The target was a WW domain-containing protein from Bilateria.

Target sequence: MGETCRELPLPPGWEEAVDFDGRVFYIDHNLQRTSWIDPRDRLTKPHTFADCISTELPIGWEEFRDSEHGIYYIDHLNQLNQREDPRQMWHCHQQKMLED

Starting minibinder: MKLTKKEINELKPYLSDLFIEVIAKIKSKEEREEVLEIAKKYKKKIRKALGVYDFDSEEVSISNSKAFYKAVQEFAYFLYNLLRKQ

Predicted complex (target, then binder):
């Protein structure tokens, strides 16, 4: 079924919230800080593209649907957006390196 | 007055980042929900001022550029004042 990491408890003092565009973010009440990255992702998501199975994205990446721009990908660690699927870009890069 | 697509696309992340920074400082869940509803009203005002614009152009004609800048400024000031209260 469609179970996700949200079925695991958030760490103590954390809360899930949504912004004015409906984007999910996380509040750390212990430090009075917020994060776009789910603190549970270290337990549930692959750390590198090489570790991804099926349609997974590694920690720090998000697929976002915007009614104005369609589907694009957010790299929260580097604060970058792109239209290209990073999984596909990684696979193409790996193939090119093997040819060399 | 005209804005570039680049300028418009940069304002949304700026306001979103400021918003979640403010939310982190508000302890009451009821107050956070109230701030969220106010933020949604500012978003609607900004979107209405943008109107219809040409996505193929480097520049965007804003149907009500004065209202757009005012709404963005008011939203930023609302968020900034909440942040400074903490």
């Amino acid at each position: 079924m469609g179970e996700t990491c949200r079925e695991l408890p958030l760490p103590p003092g954390w809360e899930e919230a949504v912004d004015f565009d409906g984007r999910v973010f996380y509040i750390d009440h212990n430090l009075q800080r917020t994060s776009w990255i789910d603190p549970r992702d270290r337990l549930t998501k692959p750390h590198t593209f090489a570790d991804c199975i099926s349609t997974e994205l590694p920690i720090g990446w998000e697929e976002f649907r915007d009614s104005e721009h369609g589907i694009y990908y957010i790299d929260h660690l580097n604060q970058l957006n792109q239209r290209e699927d990073p999984r596909q870009m990684w696979h193409c890069h790996q193939q090119k390196m093997l040819e060399d | 007055m005209k804005l570039t697509k680049k300028e418009i696309n940069e304002l949304k992340p700026y306001l979103s980042d400021l918003f979640i920074e403010v939310i982190a400082k508000i302890k009451s869940k009821e107050e956070r929900e109230e701030v969220l509803e106010i933020a949604k009203k500012y978003k609607k005002k900004i979107r209405k001022a943008l109107g219809v614009y040409d996505f193929d152009s480097e520049e965007v004609s804003i149907s009500n550029s004065k209202a757009f800048y005012k709404a963005v400024q008011e939203f930023a000031y609302f968020l900034y004042n909440l942040l400074r209260k903490q």

All structures and binding outcomes described here were computational predictions, and none was measured.

The first design made the swaps K12->L and S16->D in the starting binder, the current lead, and predicted target engagement fell. In helix 1, K12 had formed a salt bridge with target D21, while S16 had brushed target D19, F20, D21 and W36. The variant could not be placed reliably. Removing a positive charge and adding a negative one near two aspartates may have been unfavorable.

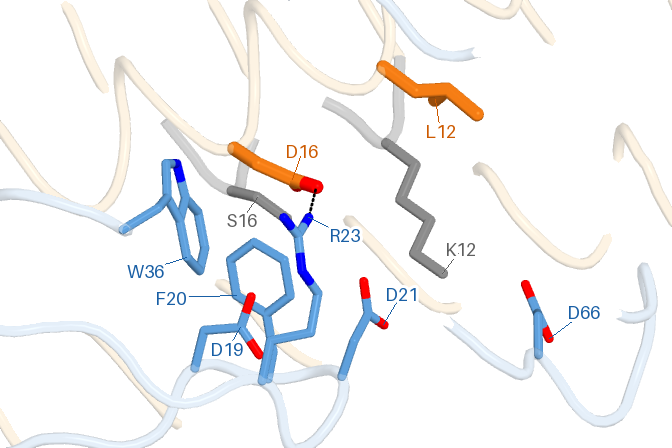
K12->L and S16->D near target D19, F20, D21 and W36, with old side chains gray, new ones orange and target residues blue. These views use one predicted model apiece and draw its polar contacts as dashes; some don't hold up in repeat predictions, and the text doesn't count them.

Grafting D17->F, I20->F and I23->Y onto the current lead loosened its predicted grip. D17 had hydrogen-bonded to target W36, I20 had rested on target F25, T34 and W36, and I23 had met target F25 and I27. The new pose was uncertain, but three aromatic rings may have crowded this face of helix 1.

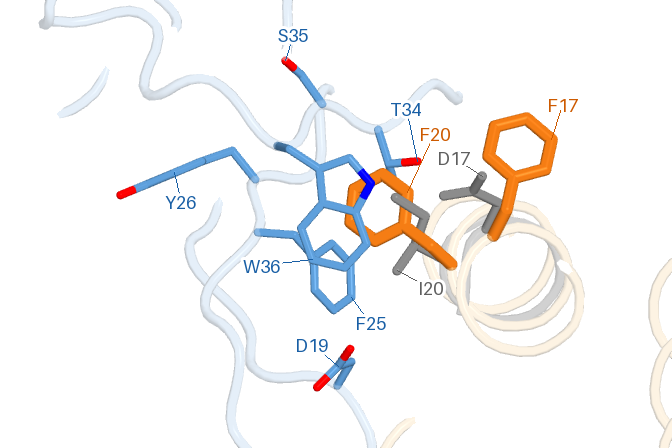
I20->F and D17->F, overlaid on the earlier pose, near target F25, T34 and W36.

The design carrying K40->F was predicted to bind more weakly than the current lead. K40, in helix 2, had packed against target F20. No dependable pose emerged, so it could only be inferred that a rigid ring suited this spot less well than lysine's flexible chain.

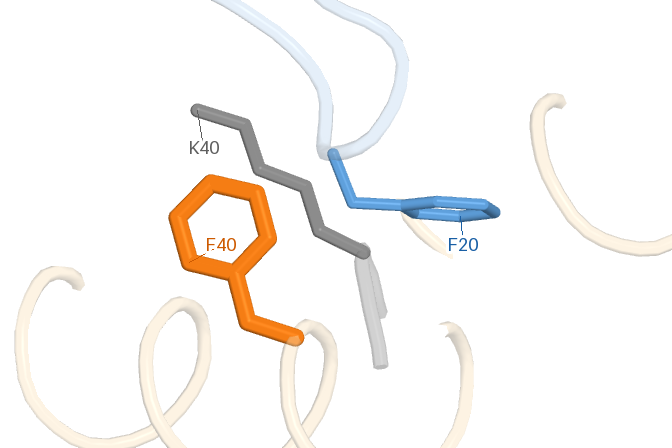
K40->F beside target F20.

Judged against the current lead, the F19->R design had a looser modelled hold and no settled position. Binder F19 had lain against target D19, F20 and F25. Although arginine can pair with aspartate, the result suggested that nonpolar packing with the two target rings mattered more.

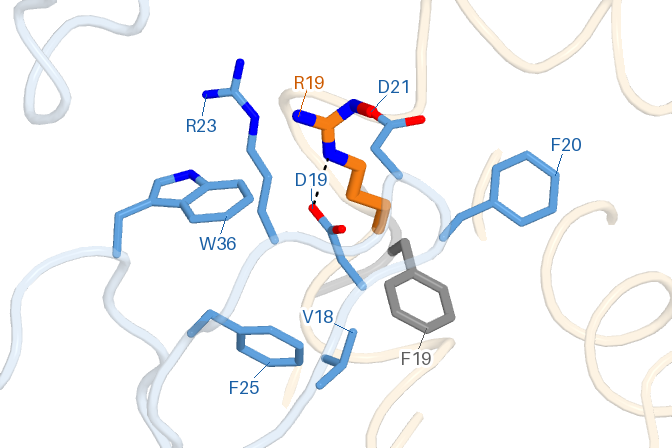
F19->R near target D19, F20 and F25.

Together, L15->Y, A24->G and K40->R reduced predicted engagement. L15 had grazed target F20, K40 had packed on it, and A24 had sat against target R33 and T34. Glycine removes a methyl group and tends to destabilize helices, but with the pose unresolved, no one swap could be blamed.

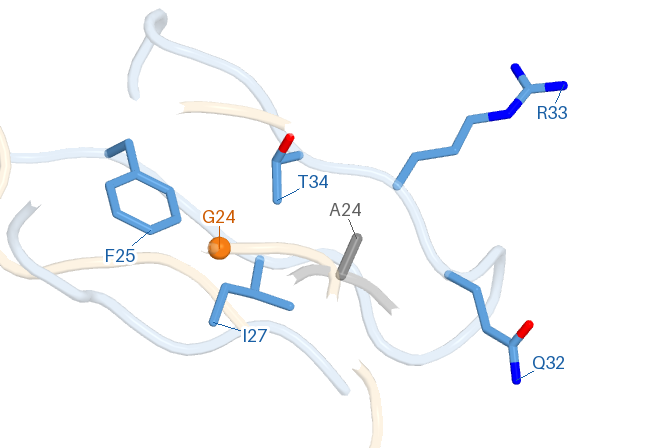
A24->G, overlaid on the earlier pose, near target R33 and T34.

Adding L15->F, R32->F and K40->R to the current lead weakened its computed grip and left its placement in doubt. Besides altering two neighbors of target F20, this design removed R32 from helix 2, where it had paired with target E15 and leaned on target I27. Phenylalanine could offer packing but no salt bridge, a possible source of the loss.

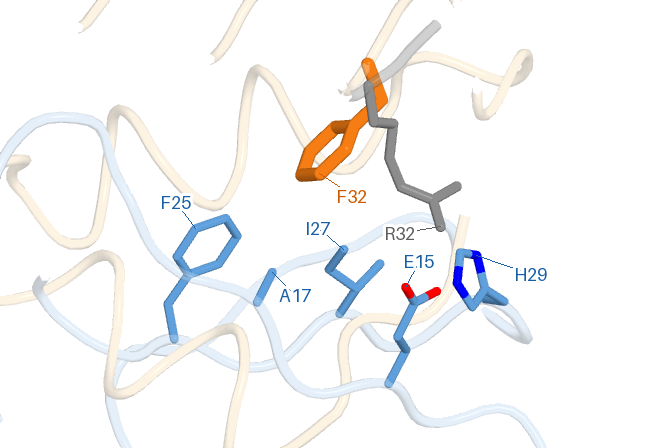
R32->F, overlaid on the earlier pose, near target E15 and I27.

With K25->E, the binder was expected to bind more weakly than the current lead. K25, in helix 1, had hydrogen-bonded to the backbone of target Q32. No reliable pose was found, though glutamate's inability to donate such a bond offered a plausible explanation.

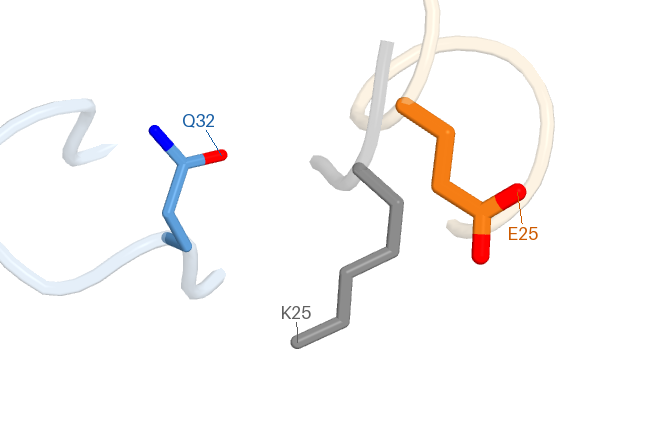
K25->E beside target Q32.

The D56->E design's predicted hold was about as firm as that of the current lead, which was kept. Neither residue made lasting contact with the target from this loop, so a slightly longer side chain of the same charge probably had little to disturb.

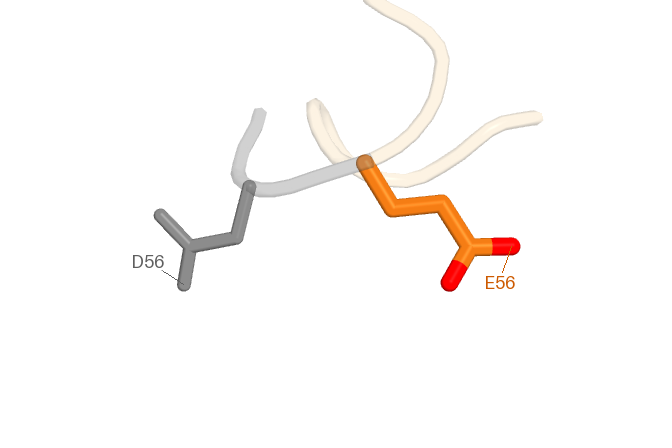
D56->E, with the old binder overlaid on the new pose and no target residue close enough to draw.

The combination of K12->R, K29->N and A39->M lowered modelled engagement. Arginine preserved the charge that had paired with target D21, and K29 had only skimmed target E15. A39, in helix 2, had packed on target F20, where methionine may have been too large. Without a trustworthy pose, these effects could not be separated.

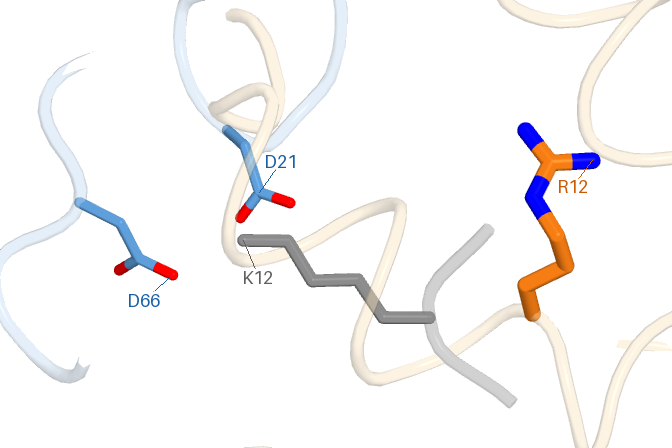
K12->R, overlaid on the earlier pose, near target D21 and D66.

Introducing K12->Y, A24->Y and K40->I slackened the predicted grip, and the complex was again poorly defined. The swaps removed the charge facing target D21, placed a large ring where alanine had met target R33 and T34, and put a branched side chain by target F20. Any of these could have contributed.

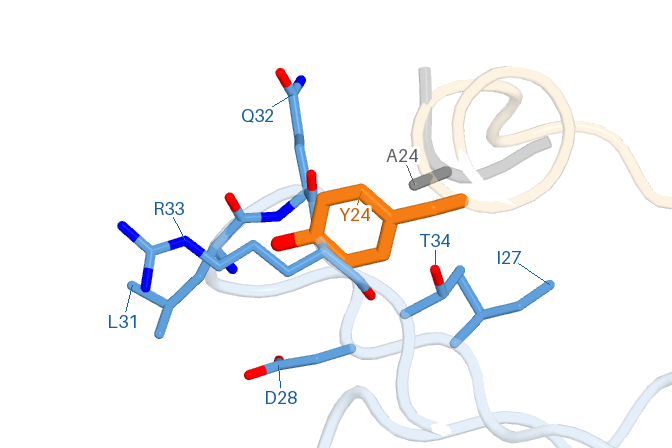
A24->Y, overlaid on the earlier pose, near target Q32, R33 and T34.

A design with K12->M and R32->Q was computed to bind less strongly than the current lead. Both replacements were neutral, so neither could retain the salt bridges to target D21 and E15. Lost charge pairing was a reasonable inference, although the pose was too uncertain to confirm it.

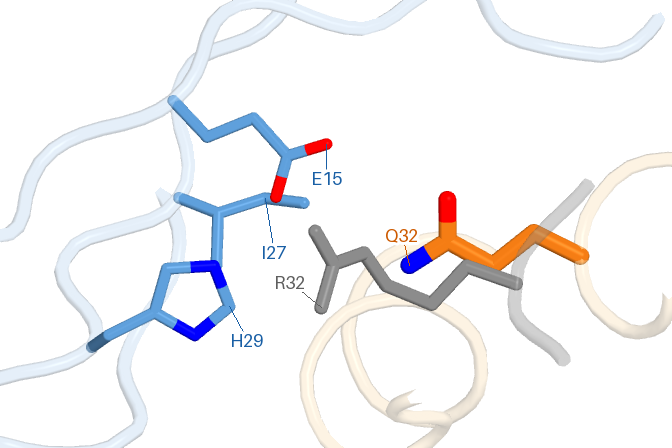
R32->Q near target E15, I27 and H29.

Compared with the current lead, the N9->F design had a firmer predicted hold. N9, early in helix 1, had made no steady contact, whereas F9 packed against target H69. The larger ring apparently extended the interface without sacrificing an existing contact of its own. This design became the current lead.

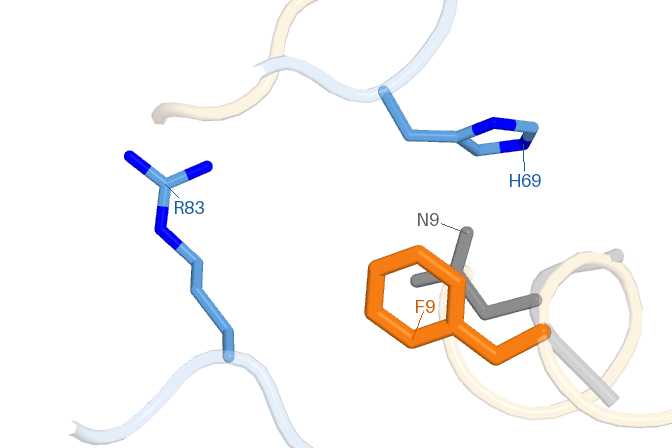
N9->F near target H69 and R83.

The swaps I20->L, E21->H and K25->A sharply reduced predicted engagement. I20 had packed on target F25, T34 and W36, with a backbone hydrogen bond to T34. In the current lead, E21 and K25 only brushed target T34 and Q32, respectively. The variant had no clear pose, and the old contacts did not reveal why these swaps cost so much.

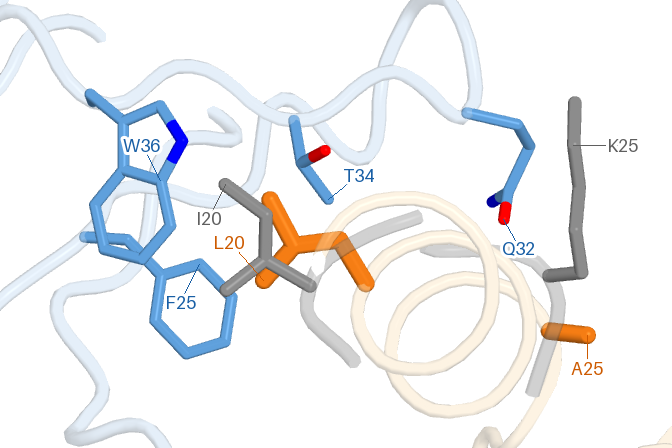
I20->L and K25->A near target F25, Q32, T34 and W36.

Grafting A24->V and D56->E onto the current lead greatly loosened its modelled grip, leaving no credible placement. Because D56->E alone had made little difference on the starting binder, suspicion fell on valine. The glycine and tyrosine designs had also lost ground, consistent with alanine being a good fit against target R33 and T34.

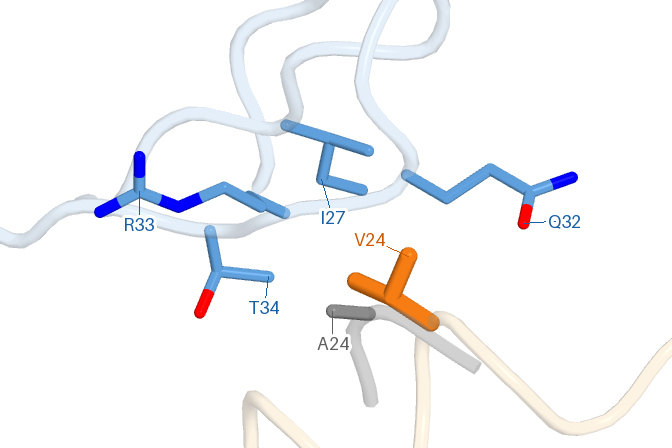
A24->V near target I27, R33 and T34.

The design combining S16->N and F55->N was predicted to bind far more weakly. In the current lead, S16 hydrogen-bonded to target D19 and touched target W36, while loop residue F55 packed on target E68 and H69. The new arrangement was unresolved. Asparagine may have been too bulky for the first site, too small and polar for the second, or both.

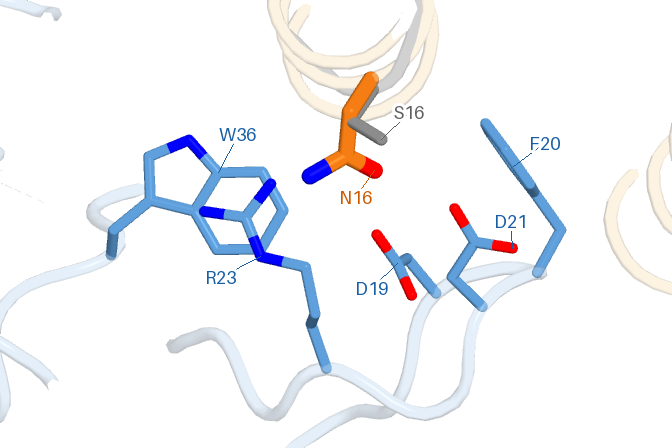
S16->N, overlaid on the earlier pose, near target D19 and W36.

Set against the current lead, the P13->Q design held the target more firmly in the prediction. P13, in helix 1, had packed on target N81, whereas Q13 hydrogen-bonded to target R23. Binder K6 also gained a hydrogen bond to target N81, and F9 gained packing on target F64 and I74. Replacing proline may have let the helix settle more closely while supplying a polar partner. This became the current lead.

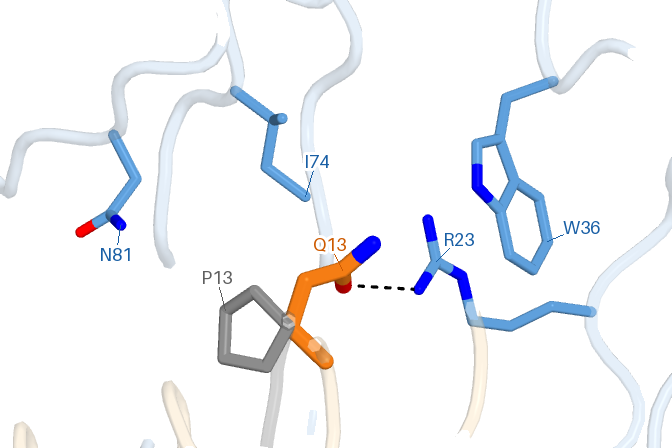
P13->Q near target R23 and N81.

Making K6->M, K43->H and L50->E together improved predicted engagement. M6 traded a hydrogen bond to target N81 for packing across target Y72, N81, Q82 and R83, a good use of its flexible, nonpolar chain. In helix 2, H43 stayed against target F20 and D21, with a hydrogen bond to D21 replacing the salt bridge.

Position 50, previously without a steady contact, now brought a negative charge near target E68. Binder K12 and R47 also lost packing on target H69 and E68, respectively. The gains evidently outweighed these likely costs, though no swap could be credited alone. All three were carried into the current lead.

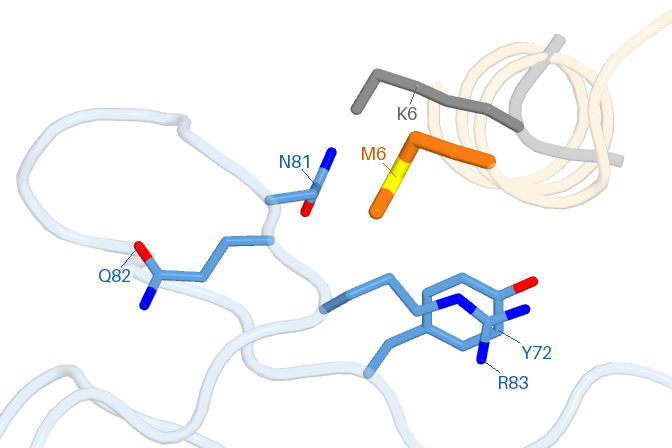
K6->M near target Y72, N81, Q82 and R83.

Adding I20->L and Y53->V tightened the computed grip, and both swaps were kept. L20 preserved the packing on target F25, T34 and W36 and the backbone bond to T34. In the loop, V53 still touched target E68 but gave up tyrosine's packing and hydrogen bond with target H69.

Elsewhere, binder K12 and R47 gained salt bridges to target D21 and D66, respectively, and L15 packed on target F20. A small shift in the fit may explain the gain. Leucine at position 20 was thus tolerated here, which suggested that its earlier setback involved the accompanying swaps or the different background.

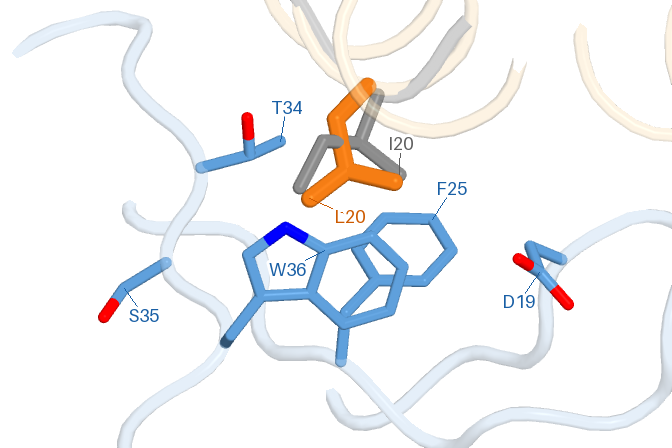
I20->L near target F25, T34 and W36.

This last design was the best overall, with a confidently modelled interface and far better predicted binding than the start. It carried K6->M, N9->F, P13->Q, I20->L, K43->H, L50->E and Y53->V.

Final sequence: MKLTKMEIFELKQYLSDLFLEVIAKIKSKEEREEVLEIAKKYHKKIRKAEGVVDFDSEEVSISNSKAFYKAVQEFAYFLYNLLRKQ

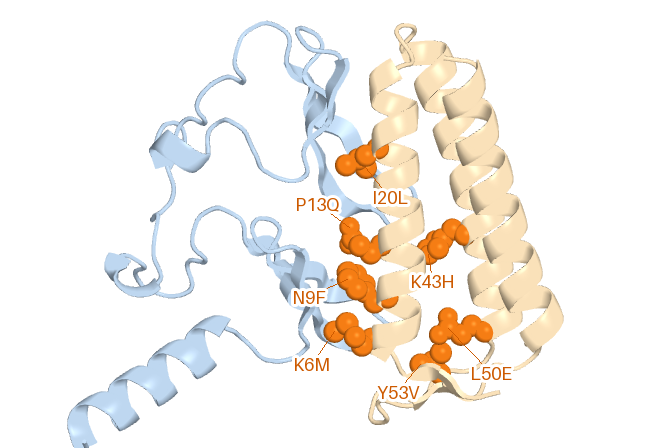
The final complex, with the target pale blue, the binder pale orange and side chains that differ from the start shown as orange spheres.

For this target, the predictions favored nonpolar packing on two patches. At the first, binder F19, L20 and I23 covered target F25, while L15, F19, L36, A39, K40, H43 and F75 surrounded target F20. At the second, an aromatic ring at binder position 9 met target F64, Y72 and I74, and methionine at position 6 lay along target Y72 and N81 to R83. Loop residue F55 added packing near target E68.

Around these patches, the favored design paired positive side chains with target acids: K12 with D21 and D66, R32 with E15, and R47 with D66 and E68. It also supplied hydrogen-bonding partners, with Q13 for target R23, a small S16 for target D19, and D17 for target W36. Binder E50 ultimately hydrogen-bonded to target H69.

The predictions argued most directly against arginine at binder position 19, glutamate at 25 and phenylalanine at 40. Less directly, since those swaps came in groups, they favored keeping A24, S16, F55, K12 and R32, and avoiding several added aromatic rings in the already packed middle of helix 1.